Q: My starting design is a nanobody against a bacterial DNA ligase D 3'-phosphoesterase domain-containing protein.

Target: MRAYVLHKHKADKAGLHYDFRYERNGKLYSWALPKGMPPIGEKRLAIYTEPHSMEWKNFEGKIPKGEYGAGEVEIYDKGNLEIIEEKPSEKITFILNGRRYEGKYSLVRLDKEKWLMIKSSK

Nanobody: QVQLQESGGGLVQPGGSLRLSCIASGRTSSIDFIGWFRQVPGKERTFVSGIITDRDDTYYVNSVKGRFTISRDRAKNTVYLQMNSLKPEDTAVYYCAAVDAAELKHYWGQGTQVTVSS

Modelled complex:
């Protein structure tokens, strides 16, 4: 079981988006979701970003003006995920156990930073 | 088993327009993503625009929003990129790409050159 957090980020410049993060090897691997988590049977673009430290697992608050990602961050969902398949440069399949989101998901790489998040119809 | 053929590149002045086409053939029903990437010599390919095929949701890199429009003709298995208000920094080889997520297969066209020069 791995830690999972979904941040809702009201960024001053970039606007509203969500950040999906899961624990791997002591870091939070992260993807920005401009349109949020996919509903069942749907797919969404996910933008891979630099891994975050584990301190971000419980972070909420303001990032000051002038800093990268300035704006307001809240925990929108959290919980655990179970890895089914983990090919770090290609595809990650998991079962999500959050407060808001649950079920089987995949992240599939399109290029080095653009990925596709897919929610299985089960 | 998916083949992609791009066309529509060329030389254009700043502020001009071009329309790129990508014809897909073969087993296209399994494609989850189709779109455009571009490459400047000596640099990696970067995302430009794409369509997620389940609902035809469109995505754009910030530098092209408002200038480029991606669209799809399902009957012709063709994806278009209408490029307006072209700038010298849009100069690159443009590649059509398609992804079958279930099979982890990525398909690429051969590329079409777009050159924007004053």
């Amino acid at each position: 079981m791995r830690a999972y957090v979904l941040h809702k980020h009201k960024a001053d410049k970039a606007g509203l988006h969500y950040d999906f993060r899961y624990e791997r090897n002591g870091k939070l691997y992260s993807w920005a979701l401009p349109k949020g988590m996919p509903p069942i049977g749907e797919k969404r673009l996910a933008i891979y970003t630099e891994p975050h430290s584990m301190e971000w697992k419980n972070f909420e608050g303001k990032i000051p003006k002038g800093e990268y990602g300035a704006g307001e961050v809240e925990i929108y969902d959290k919980g655990n995920l179970e890895i089914i398949e983990e090919k770090p440069s290609e595809k990650i399949t998991f079962i999500l156990n959050g407060r808001r989101y649950e079920g089987k998901y995949s992240l599939v790489r399109l290029d080095k930073e653009k990925w596709l998040m897919i929610k299985s119809s089960k | 088993q998916v083949q992609l053929q791009e066309s529509g590149g060329g030389l254009v002045q700043p502020g001009g327009s071009l329309r790129l086409s990508c014809i897909a053939s073969g087993r296209t029903s399994s494609i989850d993503f189709i779109g455009w990437f571009r490459q400047v010599p000596g640099k990696e390919r970067t995302f430009v625009s794409g369509i997620i095929t389940d609902r035809d949701d469109t995505y754009y890199v910030n530098s092209v929003k408002g200038r480029f429009t991606i669209s799809r003709d399902r009957a012709k298995n063709t994806v278009y990129l209408q490029m307006n208000s072209l700038k010298p920094e849009d100069t690159a080889v443009y590649y059509c790409a398609a992804v079958d997520a279930a099979e982890l297969k990525h398909y690429w066209g051969q590329g079409t050159q777009v050159t924007v020069s004053s």

How does it sit?

A: The structures and binding outcomes here are all computed, not measured, and numbering is sequential along each chain. The nanobody's CDR2 lies along the target strand from Glu42 to Leu45, and CDR3 covers target Val108 to Leu110. CDR1 touches both stretches, while the framework meets target Asp111, Lys112 and Lys114. Each mutation goes into the parent, the best design so far.

Q: Is D54Y worth synthesizing for tighter binding?

A: Asp54 in CDR2 hydrogen-bonds to the backbone of target Lys43. The mutant is predicted to bind worse, so probably not. No reliable pose emerges, but tyrosine may be too bulky to keep that bond.

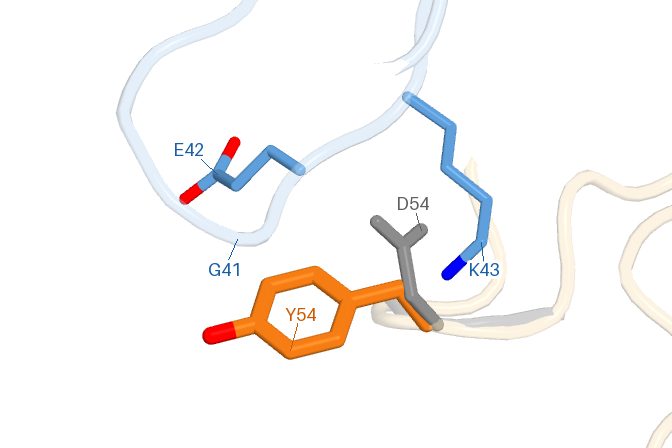
D54Y near Gly41, Glu42 and Lys43, with the old side chain gray, the new one orange and target residues blue. The close-ups each come from a single predicted structure, whose polar contacts are dashed; a bond that most other predictions lack is treated as absent in the text.

Q: I only have budget for improvements. Does R55Y/D57T/Y59S qualify?

A: In CDR2, Arg55 forms a salt bridge with target Glu42, and Asp57 grazes target Lys35 and Arg44. Tyr59 rests against target Lys35 and Leu45, hydrogen-bonding to the latter's backbone. Predicted binding goes down, so it doesn't qualify. Its placement is uncertain; losing the Tyr59 ring may hurt, but no mutation can be singled out.

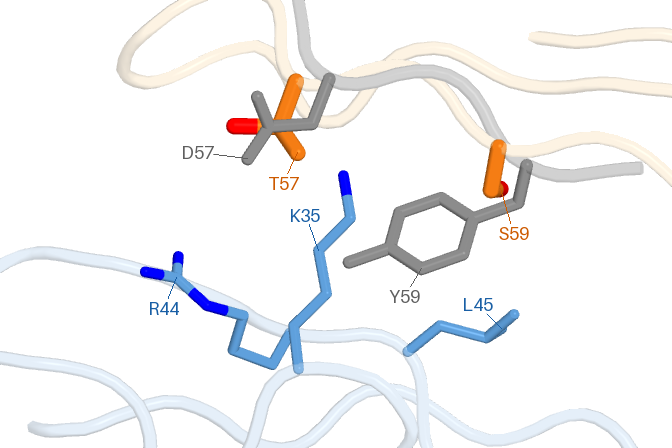
Y59S and D57T beside target Lys35, Arg44 and Leu45.

Q: How would binding shift with R55D alone, at the arginine paired with target Glu42?

A: It is expected to weaken. The model finds no convincing pose, but an acid facing Glu42 would plausibly be repelled.

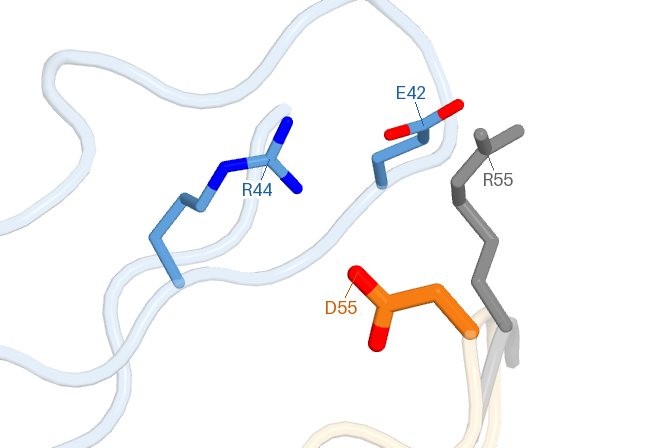
R55D with target Glu42 and Arg44.

Q: Does A101Y compromise recognition?

A: Ala101 in CDR3 touches target Val108. With tyrosine there, predicted recognition suffers. The new contacts are unclear, though the ring may be too large for the space.

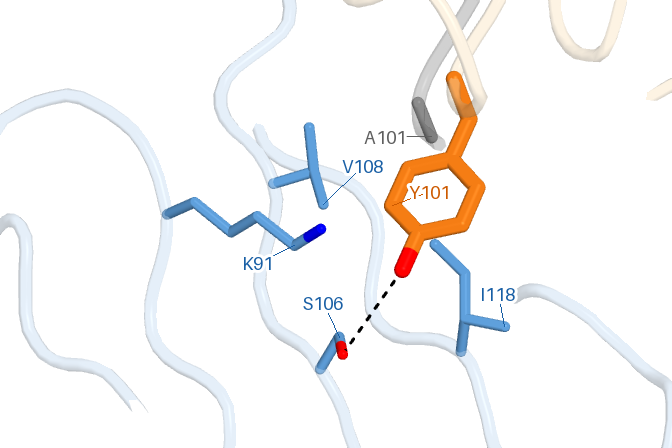
A101Y among target Lys91, Ser106, Val108 and Ile118.

Q: How does R55N/A101V/H106Y bind compared with the parent?

A: Arg55 and Ala101 meet target Glu42 and Val108, while His106 in CDR3 lies against target Leu110 and hydrogen-bonds to the Arg109 backbone. The design is predicted to bind more weakly. Without a dependable pose, this result cannot say which mutation is responsible.

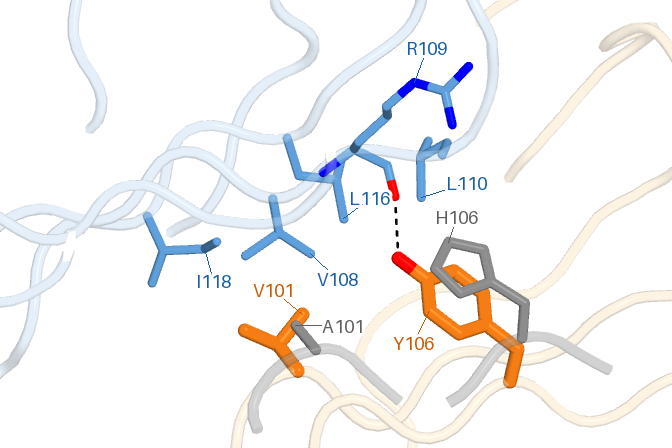
A101V and H106Y near target Val108, Arg109, Leu110 and Ile118.

Q: In which direction does F33I push binding?

A: Phe33 in CDR1 leans on target Leu110. Isoleucine pushes predicted binding downward and leaves the pose unresolved. Perhaps it cannot cover the leucine as a broad ring does.

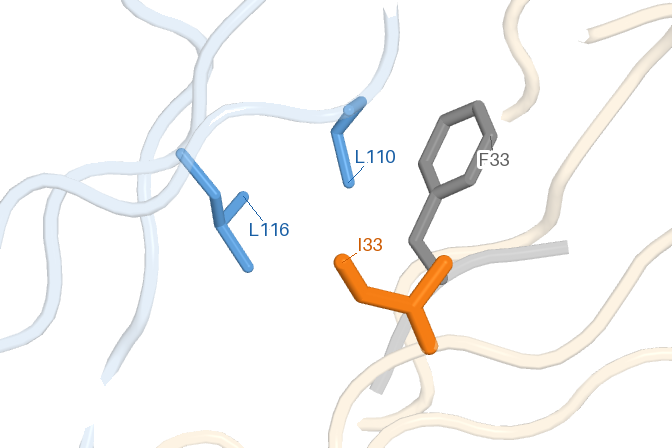
F33I beside target Leu110 and Leu116.

Q: Is V99M worth making?

A: Val99 in CDR3 also contacts target Leu110. The mutant is predicted to bind better, so likely yes, and it becomes the parent. Met99 touches target Val108 and Arg109 as well as Leu110, and the backbone of framework Arg45 gains a hydrogen bond to target Lys112. The longer nonpolar chain probably fits this surface better, even though binder Asp54 now sits near the like-charged target Glu42.

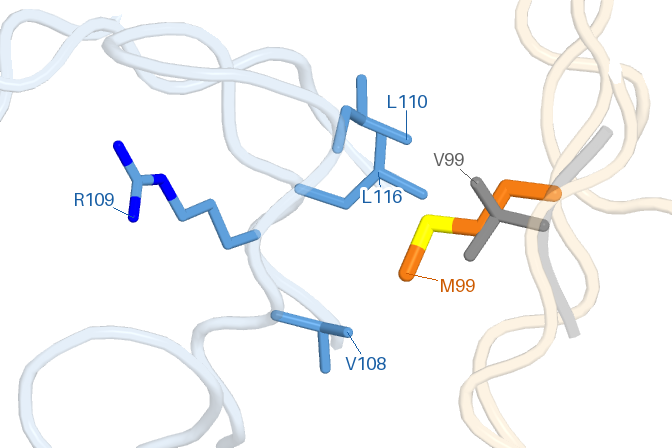
V99M with target Val108, Arg109, Leu110 and Leu116.

Q: Does H106F earn a place in my budget?

A: In this parent, His106 hydrogen-bonds to the backbone of both target Arg109 and Leu110, and rests on the leucine. Predicted binding falls sharply, so no. The pose is unreliable, but phenylalanine lacks the ring nitrogens for those bonds, a likely cause.

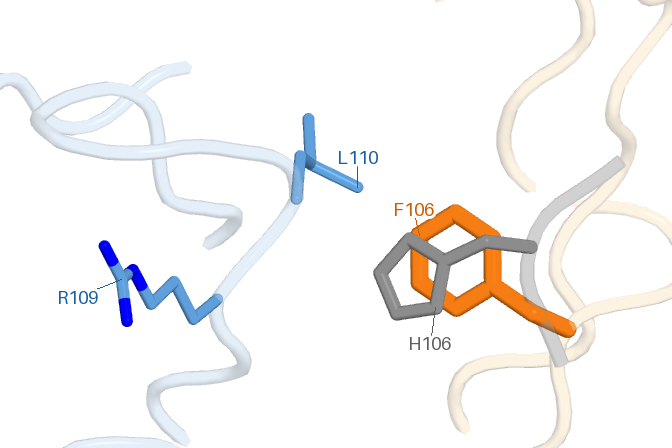
H106F next to target Arg109 and Leu110.

Q: How would binding shift with D57Q?

A: Asp57 in CDR2 now has a salt bridge to target Arg44. Binding is predicted not to shift, so the parent stays. Gln57 lies against Arg44 and hydrogen-bonds to it and to the target's Lys43 backbone, apparently a fair trade for the charge pair.

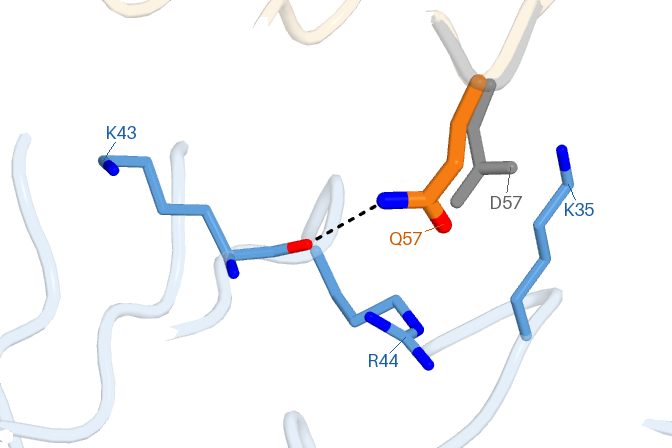
D57Q with target Lys35, Lys43 and Arg44.

Q: Does F33I/M99I/H106Y compromise recognition?

A: All three parent residues converge on target Leu110, with His106 also bonding to the backbone there. Predicted recognition is severely compromised, and no credible pose remains. F33I hurts the starting design by itself, but each mutation's share here is unknown.

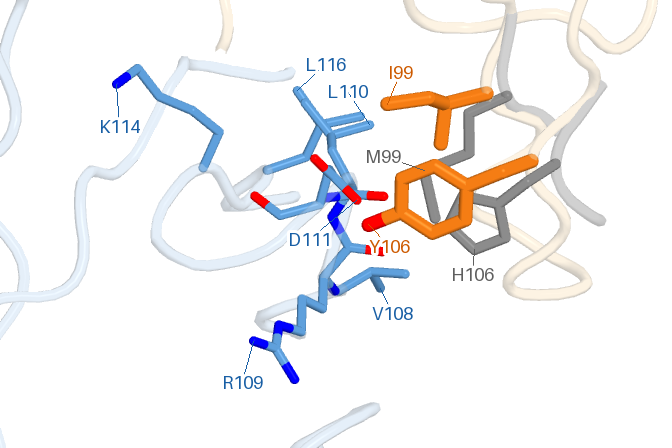
M99I and H106Y laid onto the parent's pose, near target Val108, Arg109, Leu110 and Leu116.

Q: How does R55G compare with the parent, where Arg55 still pairs with target Glu42?

A: It is predicted to bind about as well, and is not kept. Gly55 makes no lasting contact, but binder Asp54 and Asp57 gain salt bridges to target Lys43 and Lys35, and Asp54 no longer crowds Glu42. These changes may compensate, suggesting that R55D suffers more from adding an acid than from losing arginine.

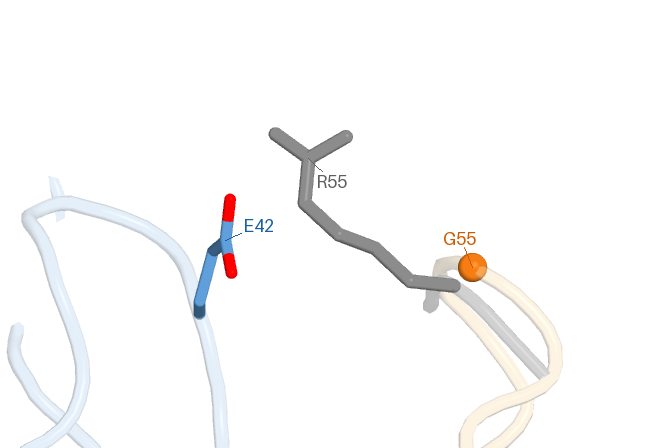
R55G beside target Glu42.

Q: Which way does H106Y alone push binding, at the histidine bonded to target Arg109 and Leu110?

A: Steeply downward in the prediction, with no trustworthy pose. Like phenylalanine, tyrosine probably cannot reproduce histidine's bonds to the target backbone, since its hydroxyl sits much farther out.

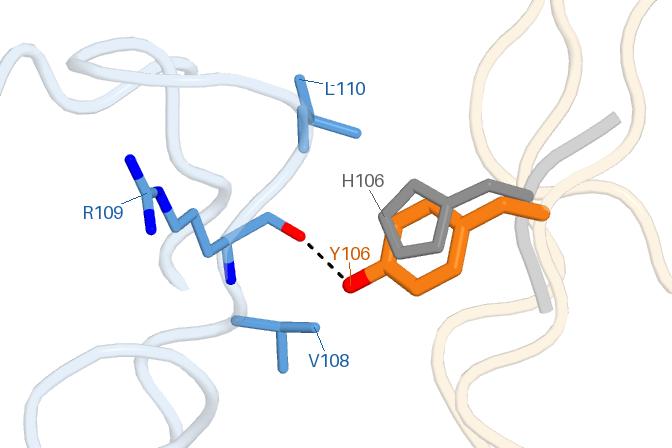
H106Y with target Val108, Arg109 and Leu110.

Q: Is F33N/T58V/Y59R worth synthesizing?

A: Phe33 covers target Leu110, Thr58 in CDR2 bonds through its own backbone to target Lys35, and Tyr59 meets target Lys35 and Leu45. Predicted binding is far worse, so no. The geometry is uncertain; losing both rings and adding positive charge near a lysine could each contribute.

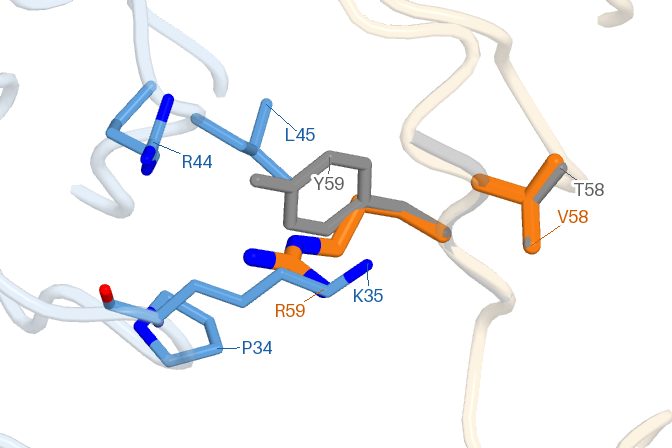
Y59R and T58V overlaid on the parent's pose, by target Pro34, Lys35, Arg44 and Leu45.

Q: Does F33K/T58A/L104H qualify as an improvement?

A: Phe33 and Thr58 meet target Leu110 and Lys35, and Leu104 in CDR3 touches target Lys91. It doesn't qualify: computed binding drops greatly, with no settled pose. A charge against nonpolar Leu110 may be costly, though the mutations cannot be separated.

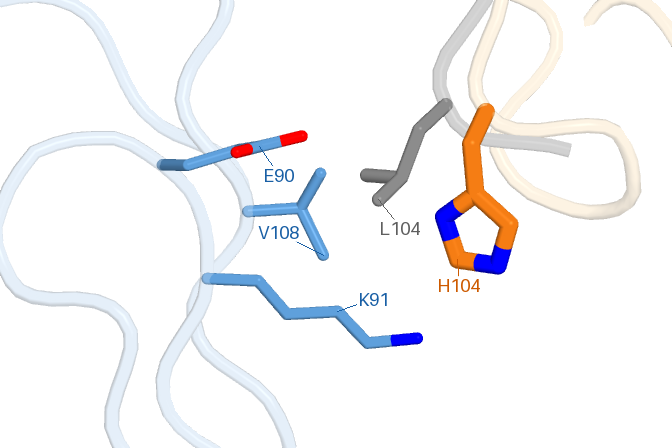
L104H placed on the parent's pose, near target Glu90, Lys91 and Val108.

Q: How would binding shift with A101V alone, at the alanine touching target Val108?

A: It is predicted to strengthen greatly, making this the new parent. Val101 keeps target Val108 and reaches Ile118, probably filling a space too tight for tyrosine. Binder Glu44 and Leu104 gain packing against target Lys112 and Lys87, while Met99 retains only Leu110. In hindsight, H106Y likely masks this benefit in R55N/A101V/H106Y.

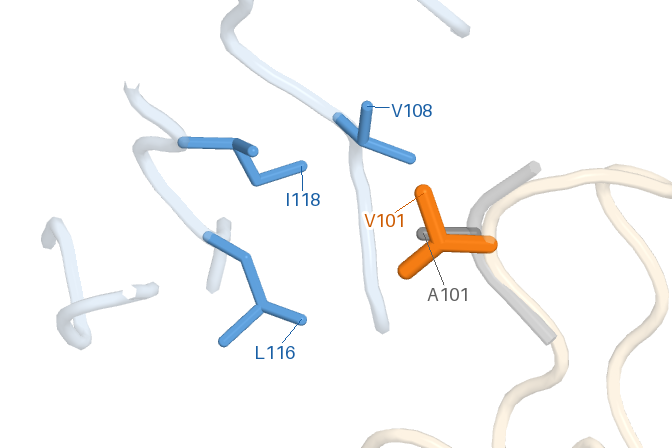
A101V among target Val108, Leu116 and Ile118.

Q: Does I31T/R55N/L104Y compromise recognition?

A: Ile31 in CDR1 has no stable contact, Arg55 pairs with target Glu42, and Leu104 touches target Lys87 and Lys91. Predicted recognition improves, and all three mutations carry forward. Tyr104 lies against target Glu90 and Val108, Asn55 only brushes Glu42, and Thr31 stays free. Binder Asp54 gains a salt bridge to target Lys43, and Phe47 and Asp57 settle against target Leu45 and Lys35, while binder Ile52 loses contacts. The broader ring or the rearranged CDR2 may help, but neither is isolated.

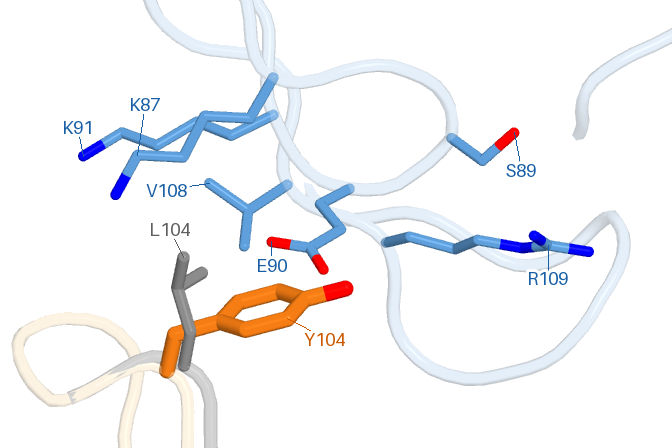
L104Y with target Lys87, Glu90, Lys91 and Val108.

Q: How does E103K bind compared with this parent?

A: Glu103 in CDR3 makes no consistent contact with the target. Modelled binding is about the same, so the parent stands. Lys103 finds no partner either, which probably explains why reversing the charge matters little.

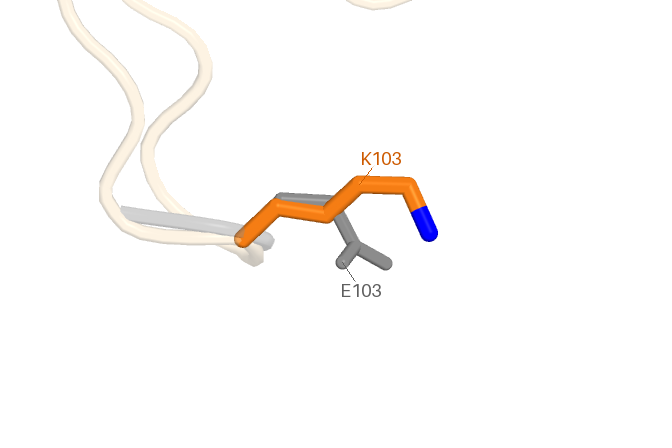
E103K, with no target residue close enough to draw.

Q: In which direction does M99L push binding, at the methionine on target Leu110?

A: Predicted binding stays put, and methionine is retained. Leu99 contacts target Leu110 and Leu116. Both side chains reach farther than valine, which may be what this position needs.

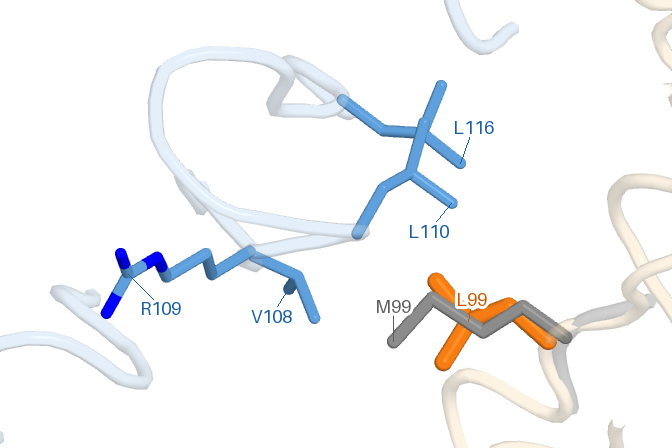
M99L near target Val108, Arg109, Leu110 and Leu116.

Q: Is D54Y worth making in this parent, where Asp54 pairs with target Lys43?

A: No, it is predicted to bind worse. Tyr54 rests against target Glu42 and gives up the salt bridge, while binder Glu44 loses its packing against target Lys112. Those losses probably outweigh a new hydrogen bond from the binder's Arg45 backbone to Lys112.

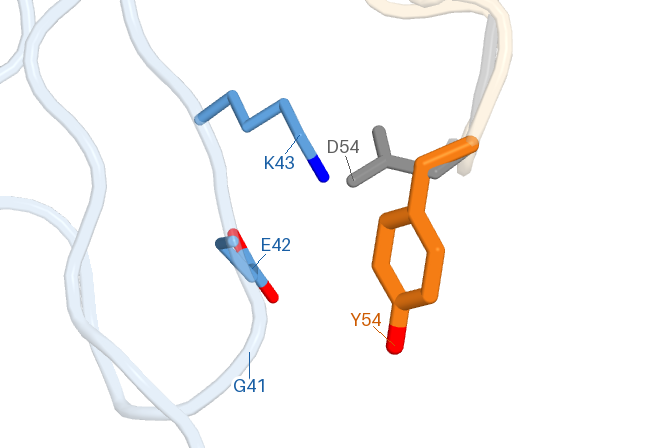
D54Y beside target Gly41, Glu42 and Lys43.

Q: Which design is best overall?

A: The one carrying I31T/R55N/V99M/A101V/L104Y. It is predicted to bind far better than the start, with a confidently modelled interface.

Its sequence: QVQLQESGGGLVQPGGSLRLSCIASGRTSSTDFIGWFRQVPGKERTFVSGIITDNDDTYYVNSVKGRFTISRDRAKNTVYLQMNSLKPEDTAVYYCAAMDVAEYKHYWGQGTQVTVSS

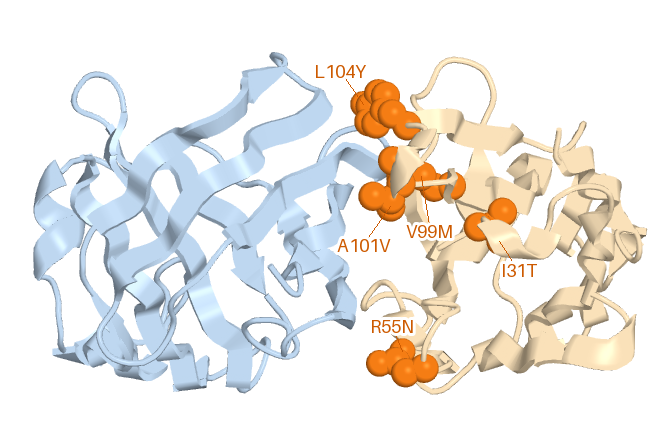
The final complex, with the target pale blue, the binder pale orange and side chains that differ from the start as orange spheres.

Q: What does this target want from a binder?

A: The predictions favor snug nonpolar cover of target Val108, Leu110 and Ile118. On the binder, that means Phe33, methionine or leucine at 99, and valine at 101, alongside His106 bonding to the target backbone. Tyr104 fits here too, though its own contribution is unknown.

Along the other strand, the favored design pairs binder Asp32 and Asp54 with target Lys43 and keeps Tyr59 against target Leu45. Binder position 55 tolerates glycine or asparagine, 57 accepts glutamine, and 103 takes either charge.

The predictions disfavor phenylalanine or tyrosine at 106 most clearly, along with tyrosine at 54 or 101, aspartate at 55, and loss of the ring at 33.